# Fitting a minibinder to a sarcosine oxidase gamma subunit

The surface this binder covers consists of two helices and their neighbouring loops, where leucine, isoleucine, alanine and proline lie among lysines and other polar residues. It belongs to a Rhodobacterales protein of the sarcosine oxidase gamma subunit family. All structures and outcomes here are computed rather than measured, with each effect judged by comparing predicted interfaces.

Target sequence: MAEYRLTSEEFLNGYQAQFGPISLREISDICMVSMAVPLAEEQAVQKALKAGFGIDMPDIGQSQCAAPLDSRVLRMGLDQMFVLFPRAQNIGRAEQQIKTLMKSAVYTTDQSHNWVGLEISGPGCRSALERICPIDLHPERFAIDAVARTQMEHLGTIILCVDHETYWLFSASSSAKSFLHALETSIHNVQ

Starting design, 64 residues long: SNYSEYLYIYAAGAIEGLKKFPDEVSLEEILEGFKEFLKEDLGVEDEELEKIIKEFKEYVEENL

Modelled complex:
């Protein structure tokens, strides 16, 4: 039996669908924690990422996989970072685990309830995304590990390229059904 | 459960940091930070604390 934790709700009931070569599924097994960089403390945060996560701070618009928690650190703006890690790696409060690894150099907030996640993958998925998203997703402009905040059909969206022809998309959990519908419609329109 | 899950989570970061940034990451500072975490956040008593820190240090050093 699948086990669901309250902190990683299925806003779309574990949605999974195949549209020819394009796969679309709800991401329901991930914790999200925001890290806010205190004003003028970038060096302290960089040191904490090196010591706690074993990575450099990603450039704005990039992400980096890290060994602890099998995590990925996303940087969407000067002082905006998210950490994504598998729910199975969470042994307590998600934001506290990240705060501890960062030696309290950042302000952390559990974001898992605020965002619904969808994975779109397969040949043609980029064309579907480009119909409803203003970001140029050509691999030379938006490579693996690239991340951006954007809009998709007027819904604020985080888009992340996790692998070849594979994107993770996050939008407000209160808009989960509208978000899914926009993607389904666009996928149908490119087929 | 016990401290082993925290030990391995912290160790994974420490190992990568020490390997990738040897001039910038100090094992001594990492040990002090982990010791403070165990003591202040998990309430680990001094006797058990020393055992856990020894295990952590040995594990990290074996994996460098």
């Amino acid at each position: 039996m699948a086990e669901y934790r309250l902190t990683s709700e299925e806003f779309l009931n574990g949605y999974q669908a195949q549209f020819g070569p394009i796969s679309l599924r709800e991401i329901s097994d991930i914790c999200m924690v925001s890290m806010a960089v205190p004003l003028a403390e970038e060096q302290a945060v960089q040191k904490a990422l090196k010591a706690g996560f074993g990575i450099d701070m990603p450039d704005i618009g990039q992400s980096q996989c890290a060994a602890p928690l099998d995590s990925r650190v996303l940087r969407m703006g000067l002082d905006q970072m998210f950490v994504l890690f598998p729910r199975a790696q969470n042994i307590g409060r998600a934001e506290q685990q990240i705060k501890t690894l960062m030696k309290s150099a950042v302000y952390t907030t559990d974001q898992s309830h605020n965002w619904v996640g969808l994975e779109i993958s397969g040949p043609g998925c980029r064309s579907a995304l480009e119909r409803i998203c203003p970001i140029d997703l050509h691999p030379e402009r938006f490579a693996i590990d690239a991340v951006a905040r954007t809009q998709m059909e007027h819904l604020g969206t985080i888009i992340l390229c996790v692998d070849h022809e594979t994107y993770w998309l996050f939008s407000a959990s209160s808009s989960a059904k509208s978000f899914l519908h926009a993607l389904e419609t666009s996928i149908h329109n490119v087929q | 459960s016990n401290y082993s899950e925290y030990l391995y989570i912290y160790a994974a970061g420490a190992i990568e940091g020490l390997k990738k940034f040897p001039d910038e990451v100090s094992l001594e500072e990492i040990l002090e930070g982990f010791k403070e975490f165990l003591k202040e956040d998990l309430g680990v008593e001094d006797e058990e604390l020393e055992k856990i820190i020894k295990e952590f240090k040995e594990y990290v050093e074996e994996n460098l």

The binder's first helix lays Glu5, Tyr6, Ile9, Tyr10 and Ala12 across target Ala67, Pro68, Leu69, Ile91, Thr100 and Leu101. The following loop brings binder Phe21, Glu24 and Val25 around target Lys50. From the second helix, Glu29 pairs with target Lys47 and Phe37 rests on target Thr100. Each step mutates the running best, which is initially this design.

## I30W

Ile30, in the binder's second helix, only grazes target Ala51. What happens with a tryptophan there?

The modelled interaction gets much weaker, and the starting design stays. No reliable placement of the binder emerges, which suggests that this version cannot accommodate the large ring.

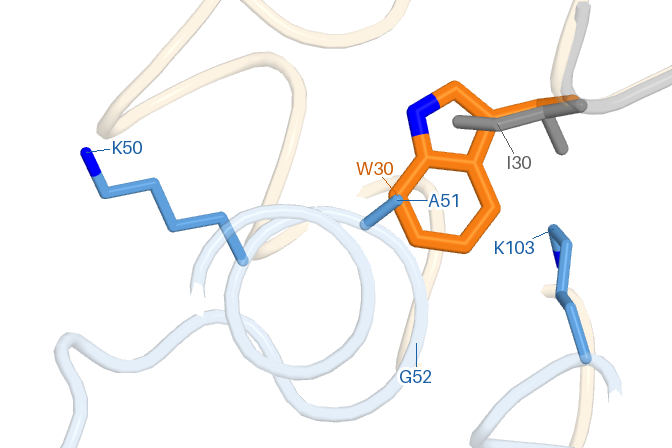
I30W laid onto the earlier pose near target Lys50, Ala51, Gly52 and Lys103, with the old side chain gray, the new one orange and target residues blue. These views use one predicted model apiece and draw its polar contacts as dashes; the discussion ignores those that don't recur across predictions.

## G33H

Binder Gly33, in the same helix, has no consistent contact with the target. How does histidine compare?

By the model, this variant is more likely to bind, and it becomes the running best. His33 lies against target Lys103, so the gain probably comes from reaching surface that glycine cannot. Replacing a flexible glycine may also steady the helix.

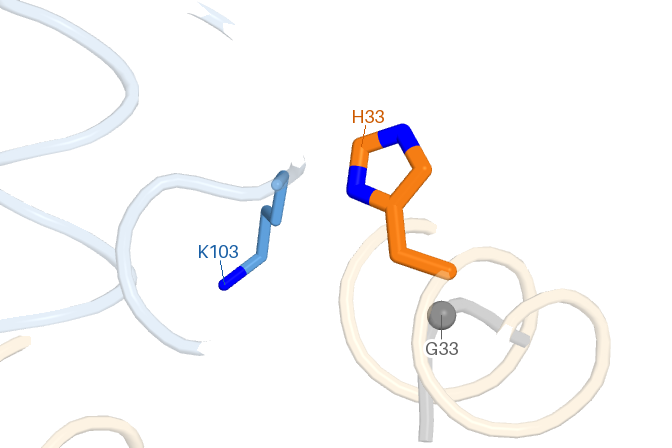
G33H beside target Lys103.

## E29Q

Binder Glu29 forms a salt bridge with target Lys47. What does glutamine, similar in shape but neutral, do here?

The mutation is predicted to be very harmful and is dropped. Gln29 holds no lasting target contact, and the binder shifts. The charge pair seems to help position this design.

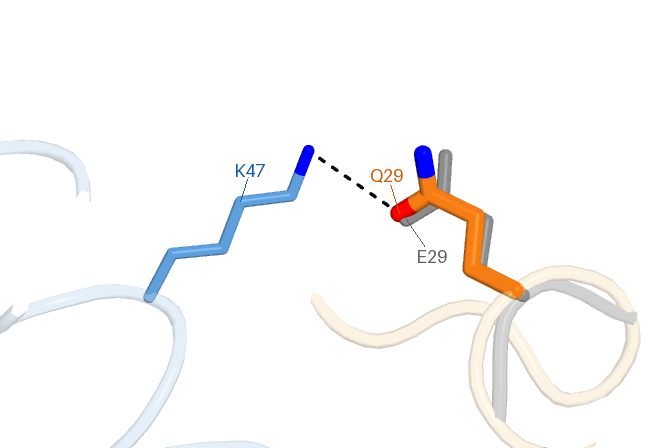
E29Q with target Lys47.

## Y10S

In the binder's first helix, Tyr10 leans on target Thr100. How does the design respond to serine?

It is far less likely to bind, by the model, so Tyr10 stays. The binder's position becomes uncertain, plausibly because a small polar side chain cannot supply the ring's nonpolar surface.

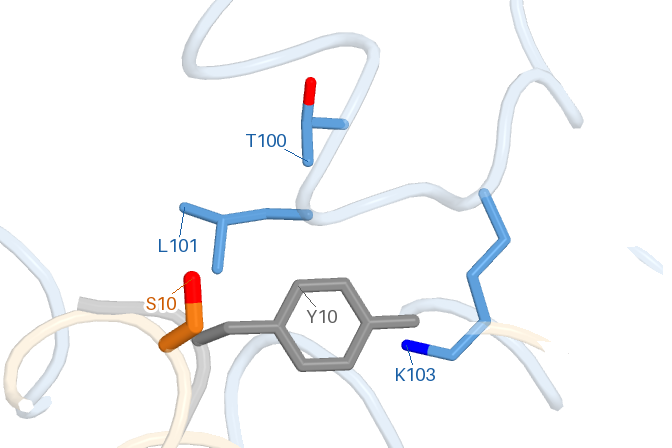
Y10S overlaid on the earlier pose, with target Thr100, Leu101 and Lys103.

## I9Y

Binder Ile9 nestles among target Leu69, Ile91 and Leu101. What follows when it becomes tyrosine?

A much weaker modelled interaction follows, and the variant is set aside. Its contacts cannot be read with confidence, but a long ring tipped with a hydroxyl may fit this hydrophobic cluster poorly.

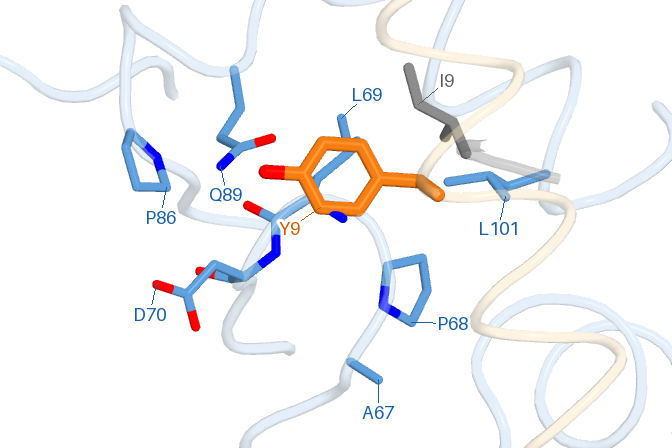
I9Y on the earlier pose, among target residues including Pro68, Leu69, Gln89 and Leu101.

## I9V and A14E

This step shortens Ile9, in that same cluster, to valine and turns binder Ala14, which just brushes target Ala51, into glutamate. How does the pair fare?

Together they are predicted to be strongly harmful, and neither is kept. The model finds no convincing complex. Lost packing or a partly buried charge could be responsible, and the step cannot separate them.

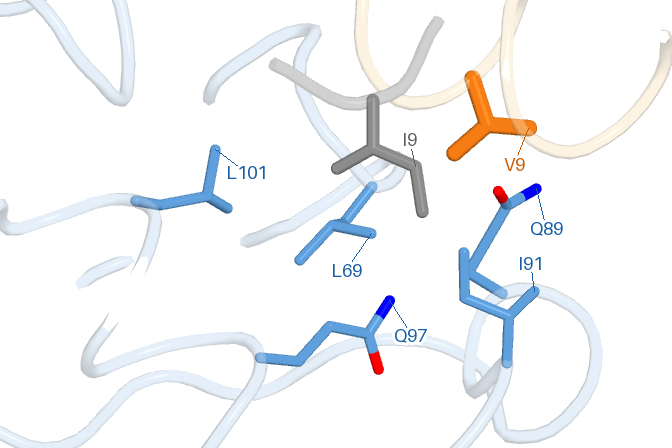
I9V with target Leu69, Gln89, Ile91, Gln97 and Leu101.

## Y10K and A12G

Binder Tyr10 meets target Thr100, while binder Ala12 meets target Pro68. What comes of lysine and glycine in their places?

Binding becomes far less likely, by the model, and the running best stands. No dependable arrangement is predicted. Lysine adds charge at a packing position, and glycine removes a methyl group and loosens helices, so either might contribute.

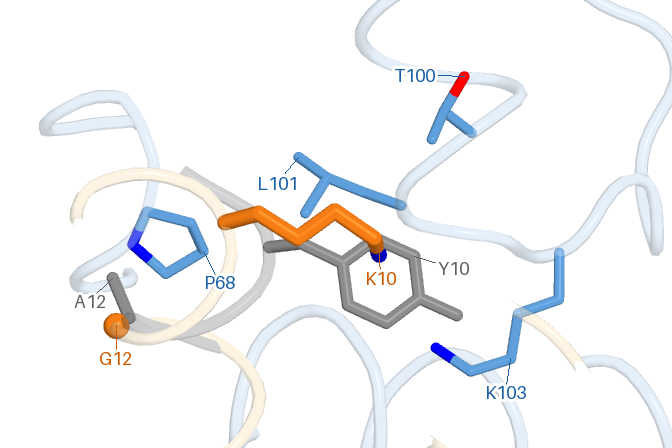
Y10K and A12G laid onto the earlier pose, with target Pro68, Thr100, Leu101 and Lys103.

## I9M and E29I

Methionine replaces binder Ile9 in the hydrophobic cluster, and isoleucine replaces Glu29, the partner of target Lys47. Which way does the prediction move?

The modelled interaction weakens sharply, so both are discarded. The new contacts are uncertain. Losing the charge might suffice, as E29Q suggests, which leaves methionine's own effect unknown.

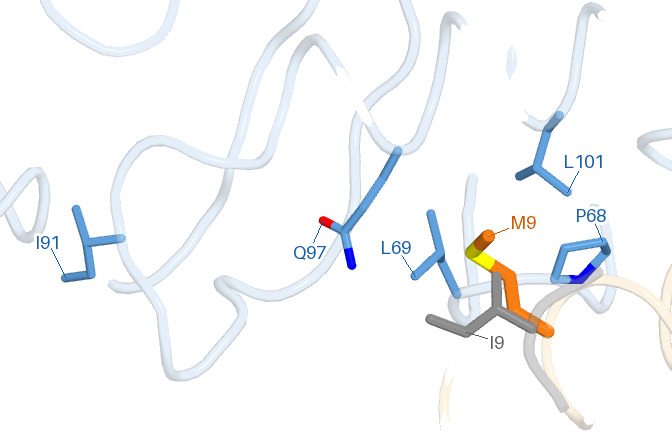
I9M with target Pro68, Leu69, Ile91, Gln97 and Leu101.

## I9V and A12M

Here binder Ile9, against target Leu69, Ile91 and Leu101, shrinks to valine, while Ala12, against target Pro68, grows to methionine. What is the net effect?

The combination is predicted to be very harmful and goes no further. The binder has no clear placement. Valine may leave a gap, or methionine may crowd the target's loop.

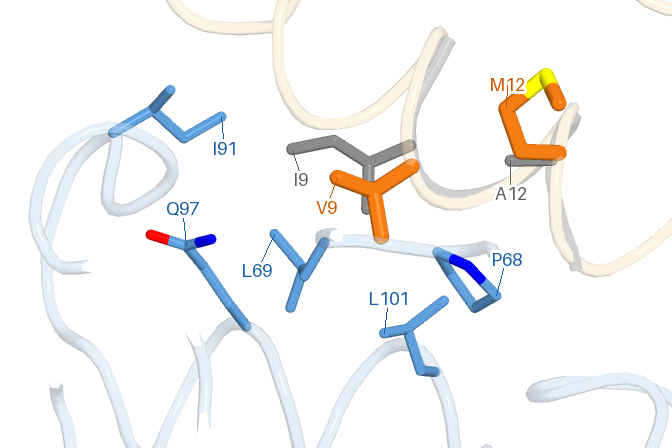
I9V and A12M on the earlier pose, near target Pro68, Leu69, Ile91 and Leu101.

## E5K and F21Y

Binder Glu5 touches target Ile91, and Phe21 in the binder's loop lies over target Lys50, Ile55 and Asp56. What if the first reverses its charge and the second gains a hydroxyl?

By the model, the variant is much less likely to bind, and it is rejected. With no trustworthy structure, contacts do not explain the loss, and neither mutation can be singled out.

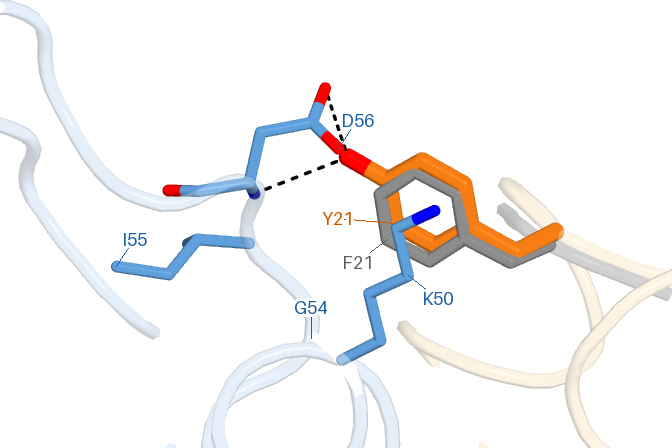
F21Y with target Lys50, Gly54, Ile55 and Asp56.

## F21Q

Binder Phe21 still covers target Lys50, Ile55 and Asp56. How does glutamine do in its place?

The modelled interaction gets far weaker, and Phe21 remains. The complex is poorly defined, probably because a flexible amide lacks the broad, flat face that a ring offers these residues.

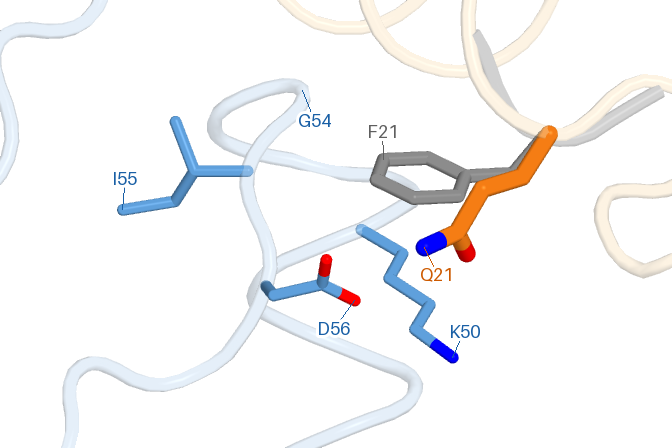
F21Q overlaid on the earlier pose, with target Lys50, Gly54, Ile55 and Asp56.

## D41R

Asp41, in the binder's second helix, makes only glancing contact with target Gln96. What does a longer, positive arginine bring?

It is predicted to be highly harmful and is not retained. The model cannot place the binder securely, and so slight an original contact explains little. Repulsion from nearby target Lys99 is one possibility.

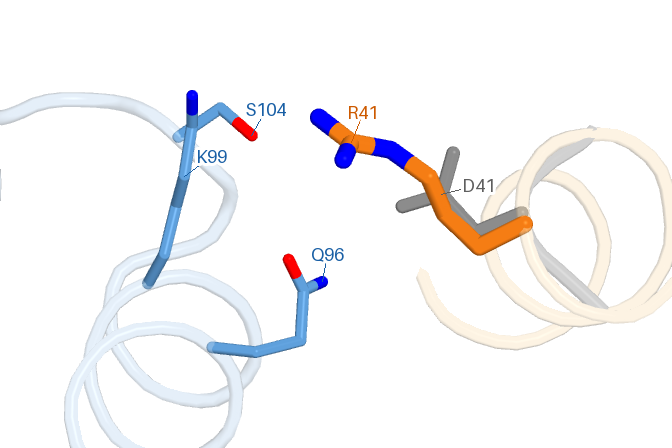
D41R on the earlier pose, with target Gln96, Lys99 and Ser104.

## V25K

Val25 in the binder's loop sits against target Lys50 and Ala51. How is lysine received there?

The design becomes far less likely to bind, by the model, so valine stays. No settled arrangement appears. A positive charge beside target Lys50, in place of a compact nonpolar contact, is a likely cause.

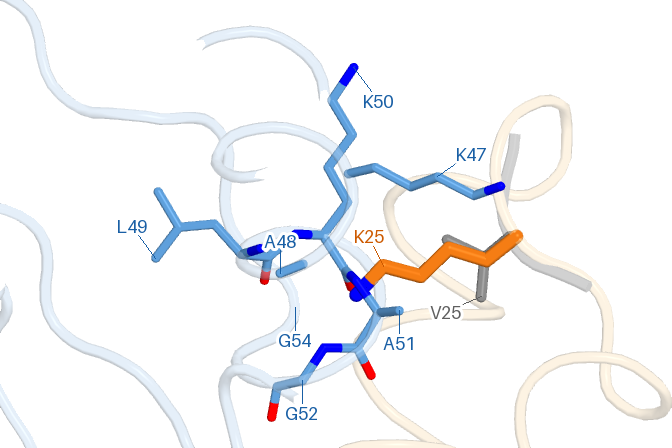
V25K laid onto the earlier pose, near target Lys47, Lys50 and Ala51.

## I30F

Binder Ile30 remains at the edge of target Ala51. What happens with phenylalanine, now that His33 is present?

The modelled interaction is much weaker, and the mutation is dropped. The binder's placement is unreliable. As in the I30W step, an aromatic ring may be hard to fit into these surroundings.

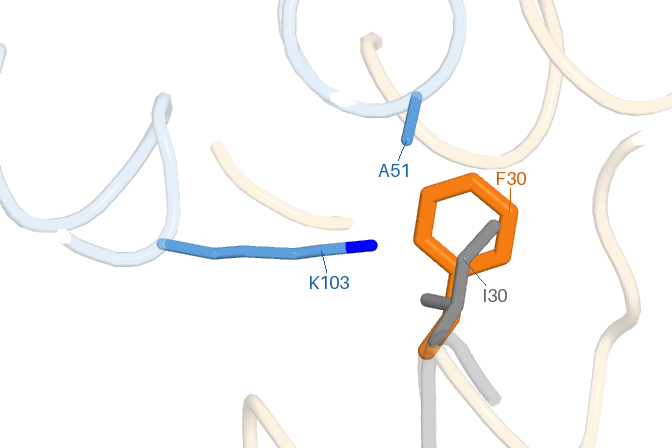
I30F with target Ala51 and Lys103.

## I9T

Threonine branches like isoleucine but is smaller and polar. How does it serve at binder position 9, facing target Leu69, Ile91 and Leu101?

It is predicted to be very harmful, and Ile9 is retained. No firm complex results. Since tyrosine also fares badly, this site appears to select for both shape and nonpolar character.

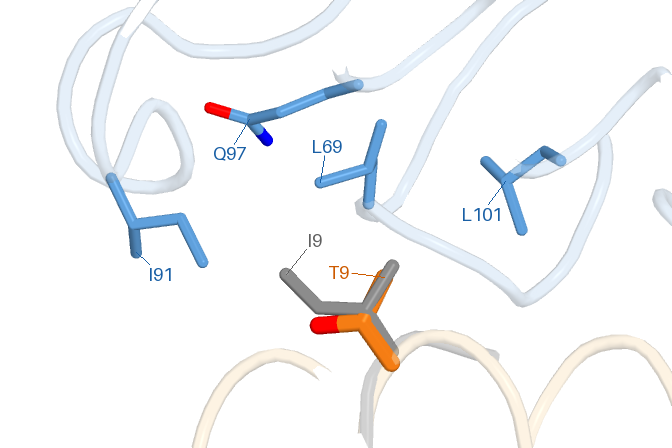
I9T on the earlier pose, with target Leu69, Ile91, Gln97 and Leu101.

## F21Y and I30W

Binder Phe21, over target Lys50, Ile55 and Asp56, becomes tyrosine, and Ile30, scarcely reaching target Ala51, becomes tryptophan. What do the two do together?

The modelled interaction gets stronger, and both join His33 in the running best. Tyr21 lies against target Lys50, Gly54 and Ile55 and hydrogen-bonds to the backbone of Asp56. Trp30 hydrogen-bonds to the backbone of target Ala51 and presses against Ala51, Leu101 and Lys103.

Elsewhere, binder Glu16 gains contact with target Pro68. Binder Ile9 parts from target Leu101, binder Val25 parts from target Lys50, and binder Glu29 loses its salt bridge to target Lys47.

Both rings combine packing with a hydrogen bond, which plausibly explains the gain. Yet I30W is predicted to be harmful in the starting design, as is F21Y alongside E5K. Tryptophan may need the setting provided by Tyr21, His33 or both, so neither new mutation earns the credit alone.

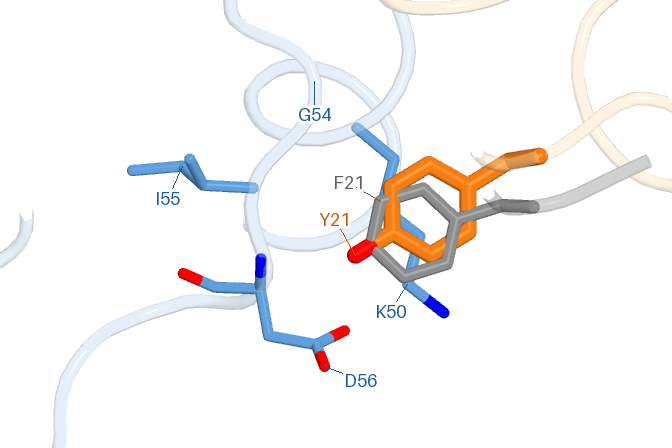
F21Y beside target Lys50, Gly54, Ile55 and Asp56.

## E24N

Glu24 in the binder's loop lies along target Lys50 and forms a salt bridge with it. What changes with asparagine?

By the model, binding is much less likely, and Glu24 stays. The variant has no well-defined position, presumably because the shorter, neutral side chain cannot keep the charge pair.

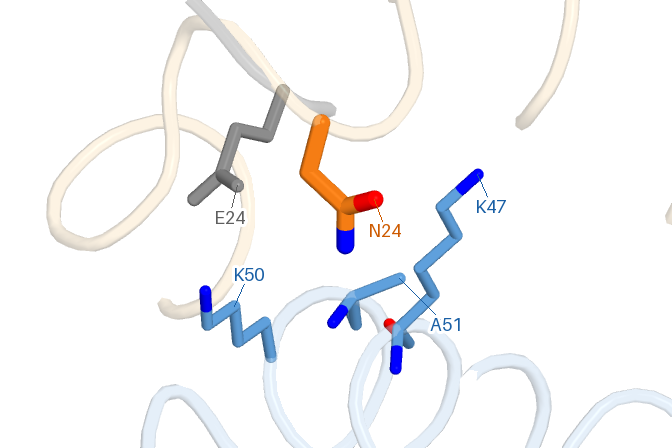
E24N overlaid on the earlier pose, with target Lys47, Lys50 and Ala51.

## Y10I

In the running best, binder Tyr10 hydrogen-bonds to target Thr100 and rests on both Thr100 and Leu101. How does isoleucine compare?

The mutation is predicted to be helpful and is carried forward. Ile10 keeps both packing contacts without the hydrogen bond. Binder Glu29 now forms a salt bridge with target Lys103, Trp30 reaches target Gly52 and Phe37 reaches target Gln96, while Glu16 loses touch with target Gly54. Read with the serine and lysine variants, this suggests that position 10 depends on nonpolar bulk more than on a hydroxyl.

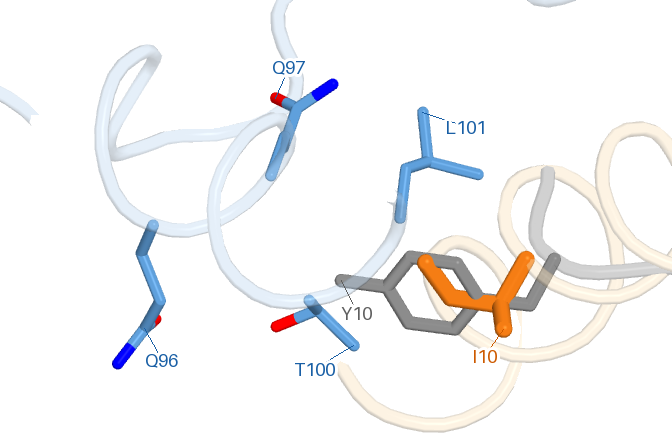
Y10I with target Gln96, Gln97, Thr100 and Leu101.

## The design with Y10I, F21Y, I30W and G33H

The overall best design is: SNYSEYLYIIAAGAIEGLKKYPDEVSLEEWLEHFKEFLKEDLGVEDEELEKIIKEFKEYVEENL

By the model, it is far more likely to bind than the starting design, and its interface is predicted with confidence.

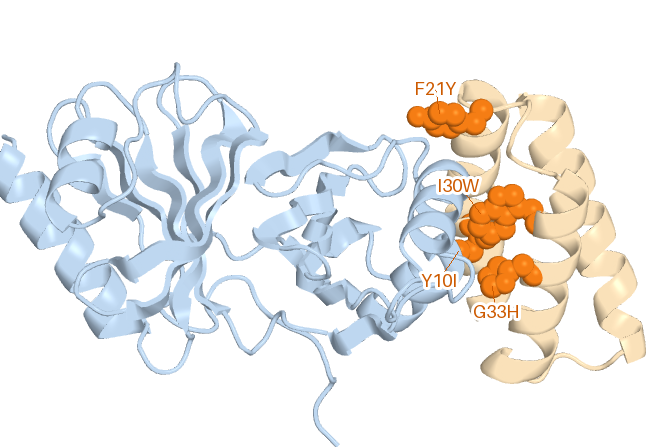
The whole final complex, with the target pale blue, the binder pale orange and the side chains of Y10I, F21Y, I30W and G33H as orange spheres.

## What this target wants from a binder

On the binder's first helix, the predictions favor isoleucine at position 9, against target Leu69 and Ile91, and at position 10, against target Thr100 and Leu101. They also favor Tyr21 and Trp30 together, rings that both pack and hydrogen-bond to the target's backbone at Asp56 and Ala51.

Further along, they favor binder His33, which in the final model touches target Lys103 and hydrogen-bonds to the backbone of Thr100. Binder Phe37 covers target Gln96 and Thr100, though no step tests it. Acidic binder residues suit the surrounding polar surface: Glu24 pairs with target Lys50, Glu29 pairs with target Lys103, and Asp41 hydrogen-bonds to target Gln96.

The predictions disfavor neutralizing those glutamates while they hold salt bridges, placing positive charge at binder position 25 or 41, and trading hydrophobic residues at 9, 10 or 21 for smaller polar ones. Large rings call for care: tyrosine is disfavored at position 9, and tryptophan at position 30 is favored only in the designs that also carry Tyr21 and His33.